# Fitting a nanobody to the surface of YgiN

The surface covered by this nanobody is mostly helical, with charged and nonpolar side chains lying close together beside a stretch of β-strand. It belongs to the quinol monooxygenase YgiN from Thermoactinomycetaceae.

Target sequence: MNTHFGMYVKFTSHKGKRDLLVKELLTAAKNLQSIEGCLLYIINSSSSDENTVWVTEVWESPEAHKASLLLEESKAAIERAKNLIISVESIELSTIGGKGL

Starting nanobody: EVQLVESGGGVVQPGGSLRLSCAASGSLADFGIAAWYRQAPGKQRELVALILSSRSTKSADSVKGRFTISRVNAKDTVYLQMNSLRPEDTALYYCYMFKDYLPDYEDYWGQGTLVTVSS

Predicted complex (target, then binder):
Amino acid sequence: MNTHFGMYVKFTSHKGKRDLLVKELLTAAKNLQSIEGCLLYIINSSSSDENTVWVTEVWESPEAHKASLLLEESKAAIERAKNLIISVESIELSTIGGKGL
Amino acid sequence: EVQLVESGGGVVQPGGSLRLSCAASGSLADFGIAAWYRQAPGKQRELVALILSSRSTKSADSVKGRFTISRVNAKDTVYLQMNSLRPEDTALYYCYMFKDYLPDYEDYWGQGTLVTVSS
Repeated sequence: MNTHFGMYVKFTSHKGKRDLLVKELLTAAKNLQSIEGCLLYIINSSSSDENTVWVTEVWESPEAHKASLLLEESKAAIERAKNLIISVESIELSTIGGKGL
Repeated sequence: EVQLVESGGGVVQPGGSLRLSCAASGSLADFGIAAWYRQAPGKQRELVALILSSRSTKSADSVKGRFTISRVNAKDTVYLQMNSLRPEDTALYYCYMFKDYLPDYEDYWGQGTLVTVSS
């Protein structure tokens, strides 16, 4: 039974910068549409914290996730977004399955 | 400040083998990803293979089963074993090392080593 590589990623933005960060993350998600190794990439704004964005990710493998970071479009997105972000935290998961997969 | 020096390139016949080496001037263990890229004349640079600090690997479909990447942290060296070489593997091969530390990253390139597969 095969599992996938999952992540919950918490982005904390600078005050007033969350909407710009969401825009950059949506651009990244659009660029991932053509990437076979990315199975799910969902951007969520926190309902309780105006400076928090959560991203739900599922990848075929940790290697697929790391390969995506090496793309020039991914590096460009990091460069545009890094000044919007105070911190990034992540939780790594073994994704077993579910609706949407 | 990390410098990457590739070696092991050369001219080989189709079906032959080469082993590329990439010596890092700093600690290879600090990099979560090491990789080899290649660029043929007139083409974009493409990822050939990567290896994580866990030793897990991923290779481009065009080289799967033929090329093997490895890393030896004690020697600060990454290798690419290339077997069953084809003329289309002719390219300048670059060593690459990447460390992501969100919200940013750090990366380094070697100067390249030429591989020519003569038909």

All structures and binding effects here are computed, and however reasonable they look, none has been measured. Numbering runs sequentially along each chain and follows no antibody scheme.

Initially, the binder's CDR1 and CDR2 loops cover the target around E63, K66 and L70, while CDR3 reaches toward K75, K82 and V88. Each step makes substitutions in the baseline, the best design so far, and is compared with it.

## Step 1: L28I

With L28I in CDR1, predicted binding is essentially unchanged. Neither isomer makes steady contact with the target, so the baseline keeps leucine.

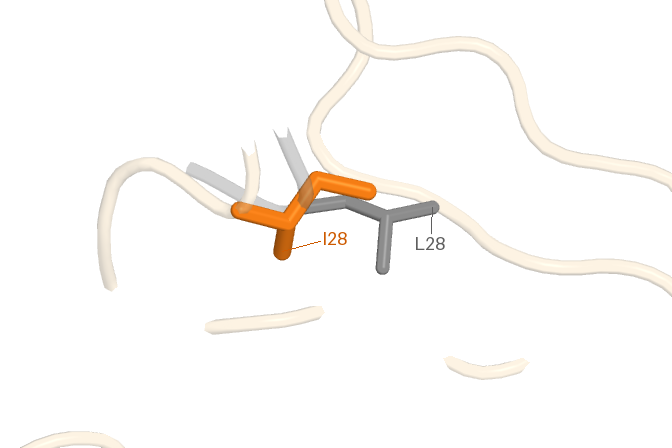
L28I, with no target residue near enough to draw; close-ups show old side chains gray, new ones orange and target residues blue. Each close-up shows one of several predicted models, with close polar atoms joined by dashes; some don't hold up in repeat predictions, and the text doesn't count them.

## Step 2: S56R

S56R in CDR2 is expected to hurt badly. The serine touches and hydrogen-bonds to target E63, whereas the variant cannot be placed reliably. Arginine complements the charge but may be too long for this spot.

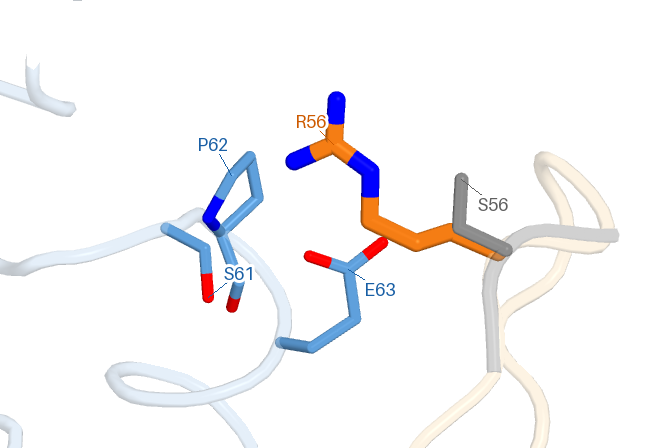
S56R overlaid on the baseline pose, near target S61, P62 and E63.

## Step 3: K58R and D107E

Together, K58R and D107E leave predicted binding about level. In CDR2, arginine keeps lysine's contacts with target E63 and A67 and adds A64. In CDR3, glutamate preserves the salt bridge to target K75. Both retain their charge, but the pair is not adopted.

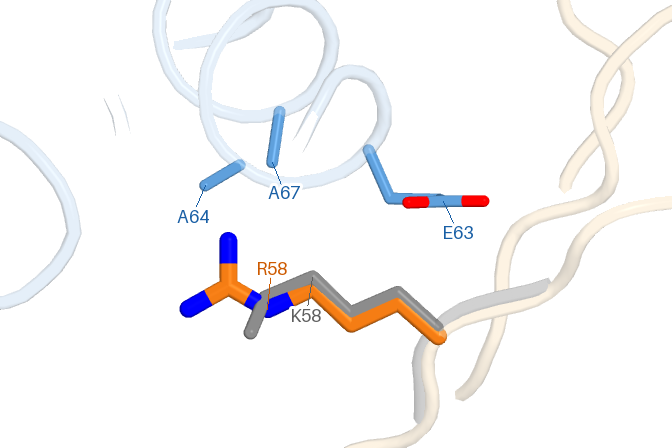
K58R beside target E63, A64 and A67.

## Step 4: F98D and P103L

Predicted binding is much weaker with F98D and P103L in CDR3. Originally, F98 rests on target L69 and L70, and P103 on target K82 and I85. The variant has no dependable pose. Placing a charge against leucines is probably costly, though losing proline's rigidity could also matter.

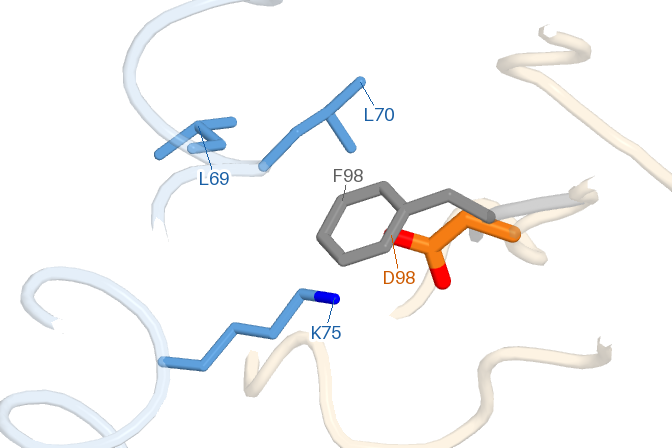
F98D overlaid on the baseline pose, near target L69, L70 and K75.

## Step 5: T57V and D104R

Combining T57V in CDR2 with D104R in CDR3 is expected to hurt severely, and the binding geometry becomes uncertain. T57 only grazes target E63. D104 lies near like-charged target E79 but forms a salt bridge with K82, so reversing its charge may sacrifice more than it relieves.

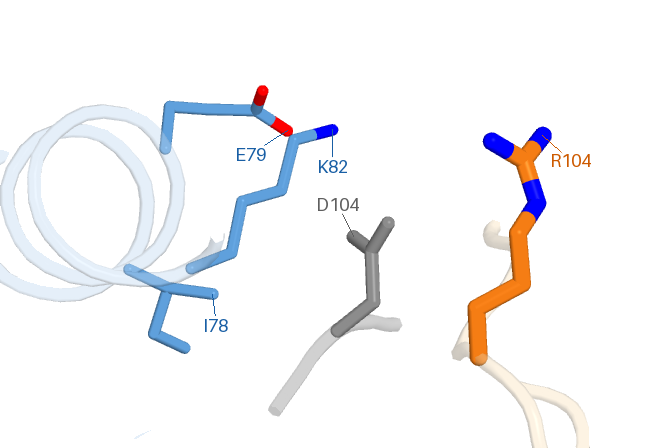
D104R overlaid on the baseline pose, near target I78, E79 and K82.

## Step 6: K58E and D107N

K58E with D107N makes predicted binding far weaker, leaving no trustworthy pose. The first puts a negative charge near target E63; the second removes the charge paired with target K75. Either could explain the contrast with step 3, which preserves both charges.

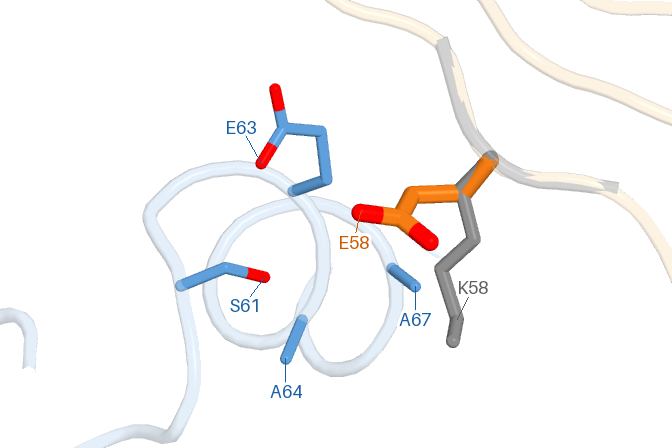
K58E overlaid on the baseline pose, near target E63, A64 and A67.

## Step 7: L52F and R55G

The CDR2 pair L52F and R55G has little net effect on predicted binding. Leucine touches target P62, E63 and K66; in a shifted pose, phenylalanine keeps only E63. Position 55 has no steady contact either way. Binder S54 replaces S56 as the hydrogen-bond partner of E63, and binder Y101 gains target H65 and L69. Gains and losses may cancel, and the baseline stands.

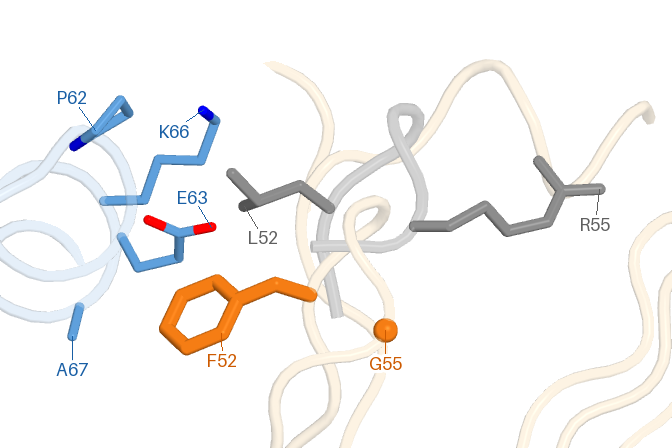
L52F and R55G, with target P62, E63, K66 and A67.

## Step 8: S56D, Y96L and D107E

Predicted binding falls sharply with S56D, Y96L and D107E, and no clear pose emerges. Aspartate brings like charge toward target E63. In CDR3, leucine removes the tyrosine that touches target L70 and hydrogen-bonds to K75. D107E, tolerated in step 3, seems the least likely cause.

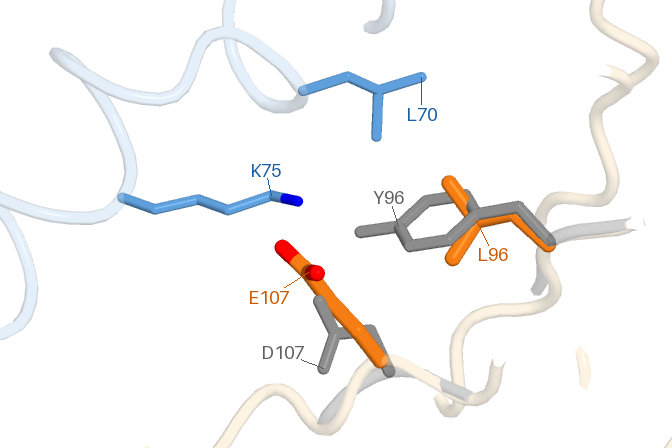
Y96L and D107E overlaid on the baseline pose, near target L70 and K75.

## Step 9: L52W

On its own, L52W is expected to hurt greatly. Leucine fits against target P62, E63 and K66, but the tryptophan variant finds no convincing placement. Its double ring may exceed the space that accepts phenylalanine in step 7.

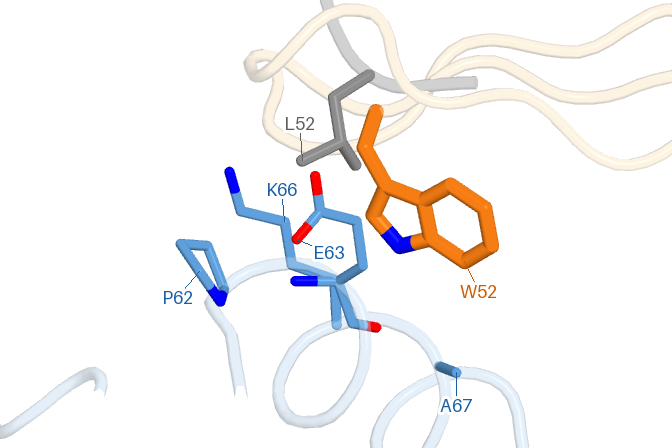
L52W near target P62, E63, K66 and A67.

## Step 10: I33W, L52H and L102M

With I33W, L52H and L102M, predicted binding is far weaker and the pose is unresolved. Each alters an existing contact: I33 in CDR1 with target K66 and L70, L52 around target E63, and L102 in CDR3 with target V88. Crowding at 33 is plausible, but the effects cannot be separated.

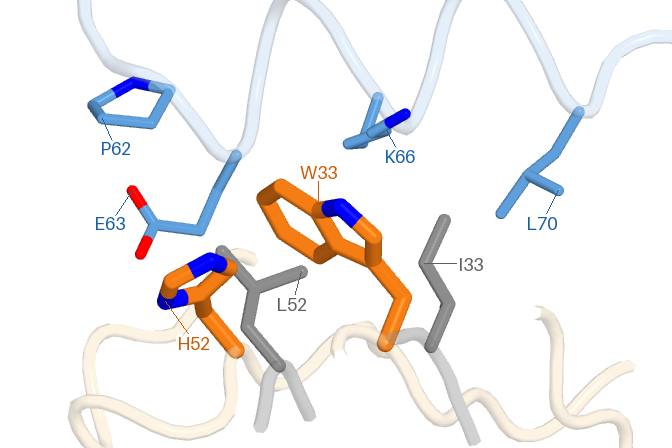
I33W and L52H near target P62, E63, K66 and L70.

## Step 11: P103L and Y105D

P103L and Y105D are expected to do substantial harm, and the complex cannot be modelled with confidence. Y105 lies along target K75, I78 and E79; aspartate removes that broad ring and may repel E79. P103L, also present in step 4, could share the responsibility.

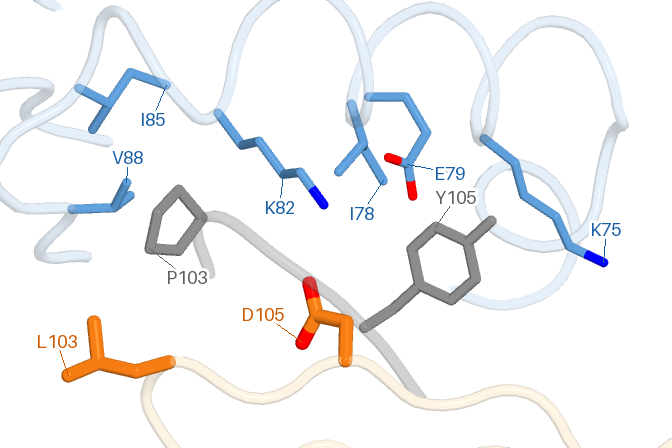
P103L and Y105D overlaid on the baseline pose, near target K75, I78, E79, K82, I85 and V88.

## Step 12: G32D and P103W

Predicted binding is stronger with G32D and P103W, and both enter the baseline. In CDR1, aspartate just reaches target K66, where glycine has no steady contact. Tryptophan trades proline's contacts with target K82 and I85 for F11, L25, A77, I78, A81 and V88, a nonpolar pocket between helices and strands. Binder L102 also gains target E89 and S90. Filling the pocket is the likely benefit, although neither substitution is tested alone.

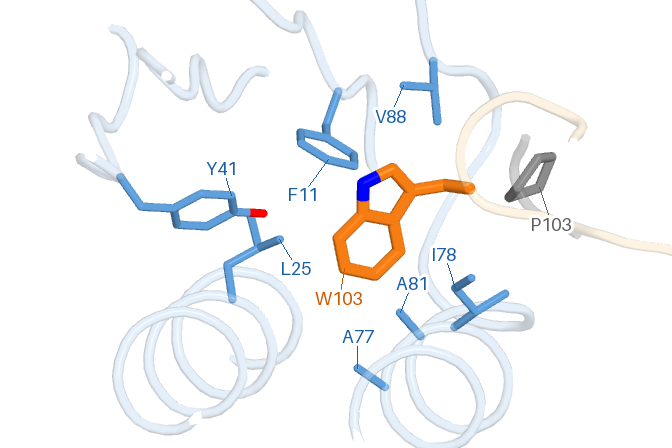
P103W among target F11, L25, Y41, A77, I78, A81 and V88.

## Step 13: K58R, Y101L and D107E

The combination of K58R, Y101L and D107E is expected to help, and all three are carried forward. Position 58 moves from brushing target A67 to brushing E63 and A64. Position 107 keeps its salt bridge to target K75, and 101 in CDR3 has no steady contact before or after. Binder S54 gains a hydrogen bond to target E63, but these modest changes do not clearly explain the improvement.

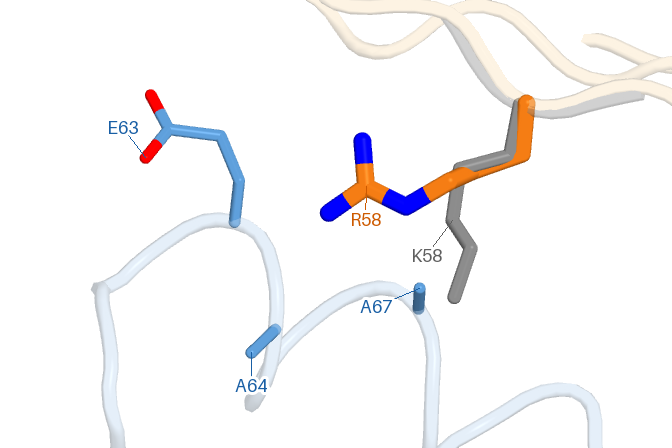
K58R near target E63, A64 and A67.

## Step 14: D32E and R58G

D32E together with R58G gives much weaker predicted binding. In this baseline, D32 forms a salt bridge with target K66; the longer glutamate touches K66 without that bridge. Glycine removes the positive charge near target E63 and may loosen CDR2. Either change could account for the decline.

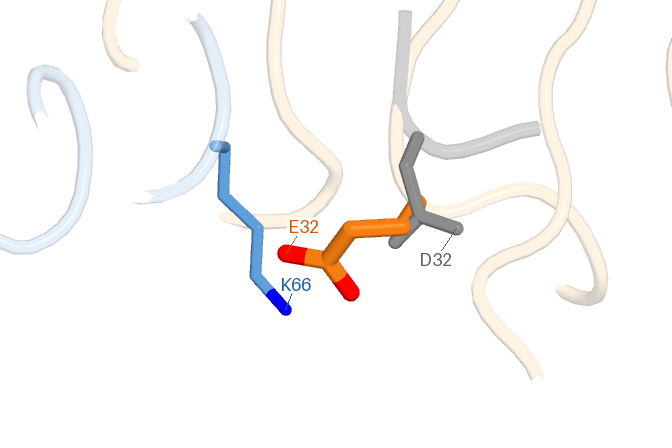
D32E beside target K66.

## Step 15: L50F, F98L and L102V

Although all remain nonpolar, L50F, F98L and L102V are expected to hurt considerably. In CDR2, F50 adds target A67 to leucine's contact with L70. However, L98 loses target L69 and L70, and V102 keeps V88 but loses E89 and S90. The smaller CDR3 side chains apparently fall short of their partners.

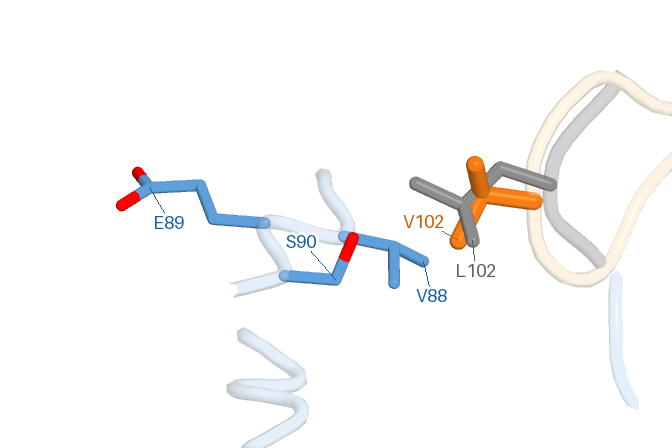
L102V beside target V88, E89 and S90.

## Step 16: Y105H

Y105H alone leaves predicted binding far weaker. Tyrosine touches target K75 and I78 and now hydrogen-bonds to E79, while histidine retains only K75. This suggests that both the larger ring and its hydroxyl are useful.

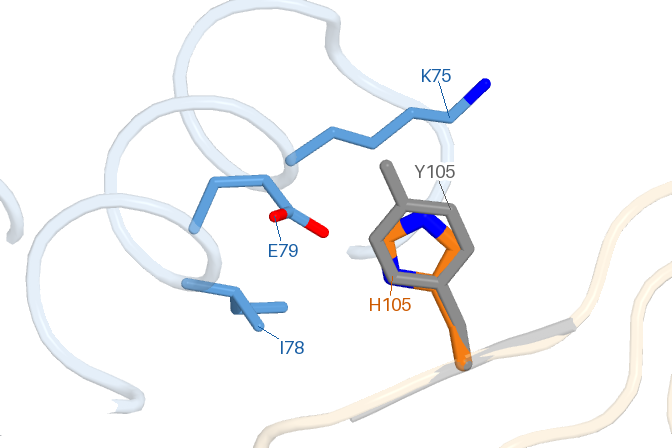
Y105H beside target K75, I78 and E79.

## Step 17: L52F

L52F by itself makes predicted binding stronger and joins the baseline. Phenylalanine keeps leucine's contacts with target E63 and K66 and adds A67, probably covering the helix more fully. The neutral result in step 7 may reflect the accompanying R55G or the earlier baseline.

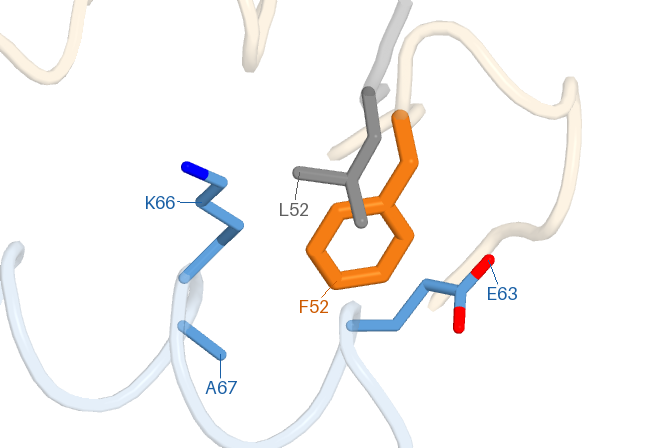
L52F against target E63, K66 and A67.

## Step 18: F52M and W103L

Introducing F52M and W103L is expected to hurt heavily, so the baseline is retained. Methionine keeps target E63 and A67 but loses K66. Leucine leaves tryptophan's pocket for target I85, S87 and V88, while binder L102 loses target E89 and S90. The emptied pocket is a likely cost, though both rings are removed at once.

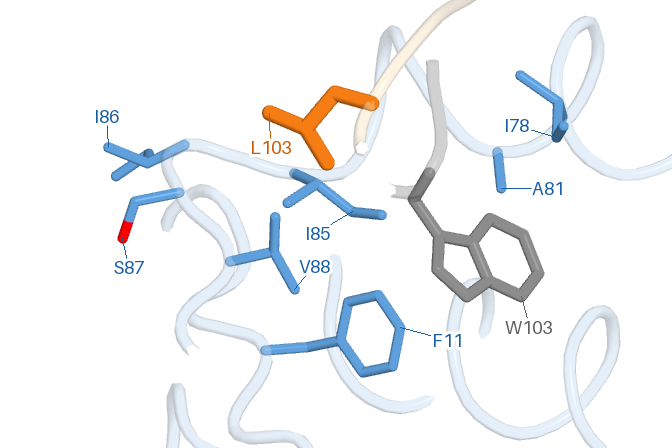
W103L with target F11, I78, A81, I85, S87 and V88.

## What this surface asks of a binder

The best design comes from step 17 and carries G32D, L52F, K58R, Y101L, P103W and D107E. Its modelled interface is confident, and its predicted binding is far stronger than at the start.

Final nanobody: EVQLVESGGGVVQPGGSLRLSCAASGSLADFDIAAWYRQAPGKQRELVALIFSSRSTRSADSVKGRFTISRVNAKDTVYLQMNSLRPEDTALYYCYMFKDLLWDYEEYWGQGTLVTVSS

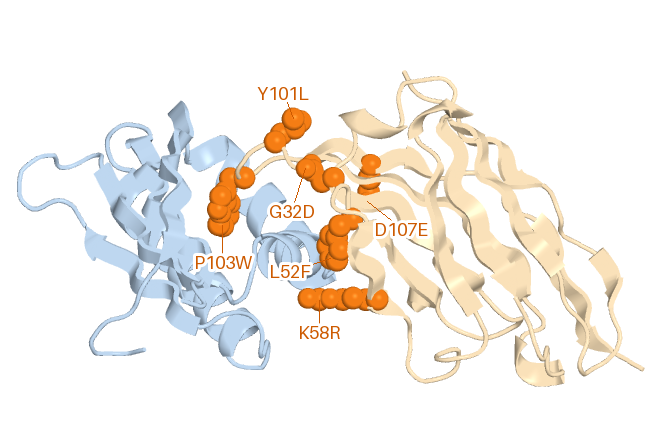
The final complex, with the target pale blue, the binder pale orange and side chains that differ from the start as orange spheres.

The predictions favor aromatic side chains matched to their sites. Binder W103 fills the pocket lined by target F11, L25, A77, I78 and A81. F52 covers the helix at target A67, and Y96 and F98, assisted by I33, cover the patch around target L70. Y105 combines packing on target I78 with a hydrogen bond to E79, and L102 supplies a nonpolar contact along the target strand.

Around these, the models favor acidic binder residues facing target lysines: D32 and D100 at K66, D104 at K82, and aspartate or glutamate at 107 for K75. Near target E63, they favor serines at binder positions 54 and 56 and a positive residue at 58.

The clearest substitutions to avoid are arginine at 56, tryptophan at 52 and histidine at 105. Evidence from combined substitutions also argues against shrinking 98, 102 or 103, placing acids near target E63, or breaking the salt bridges.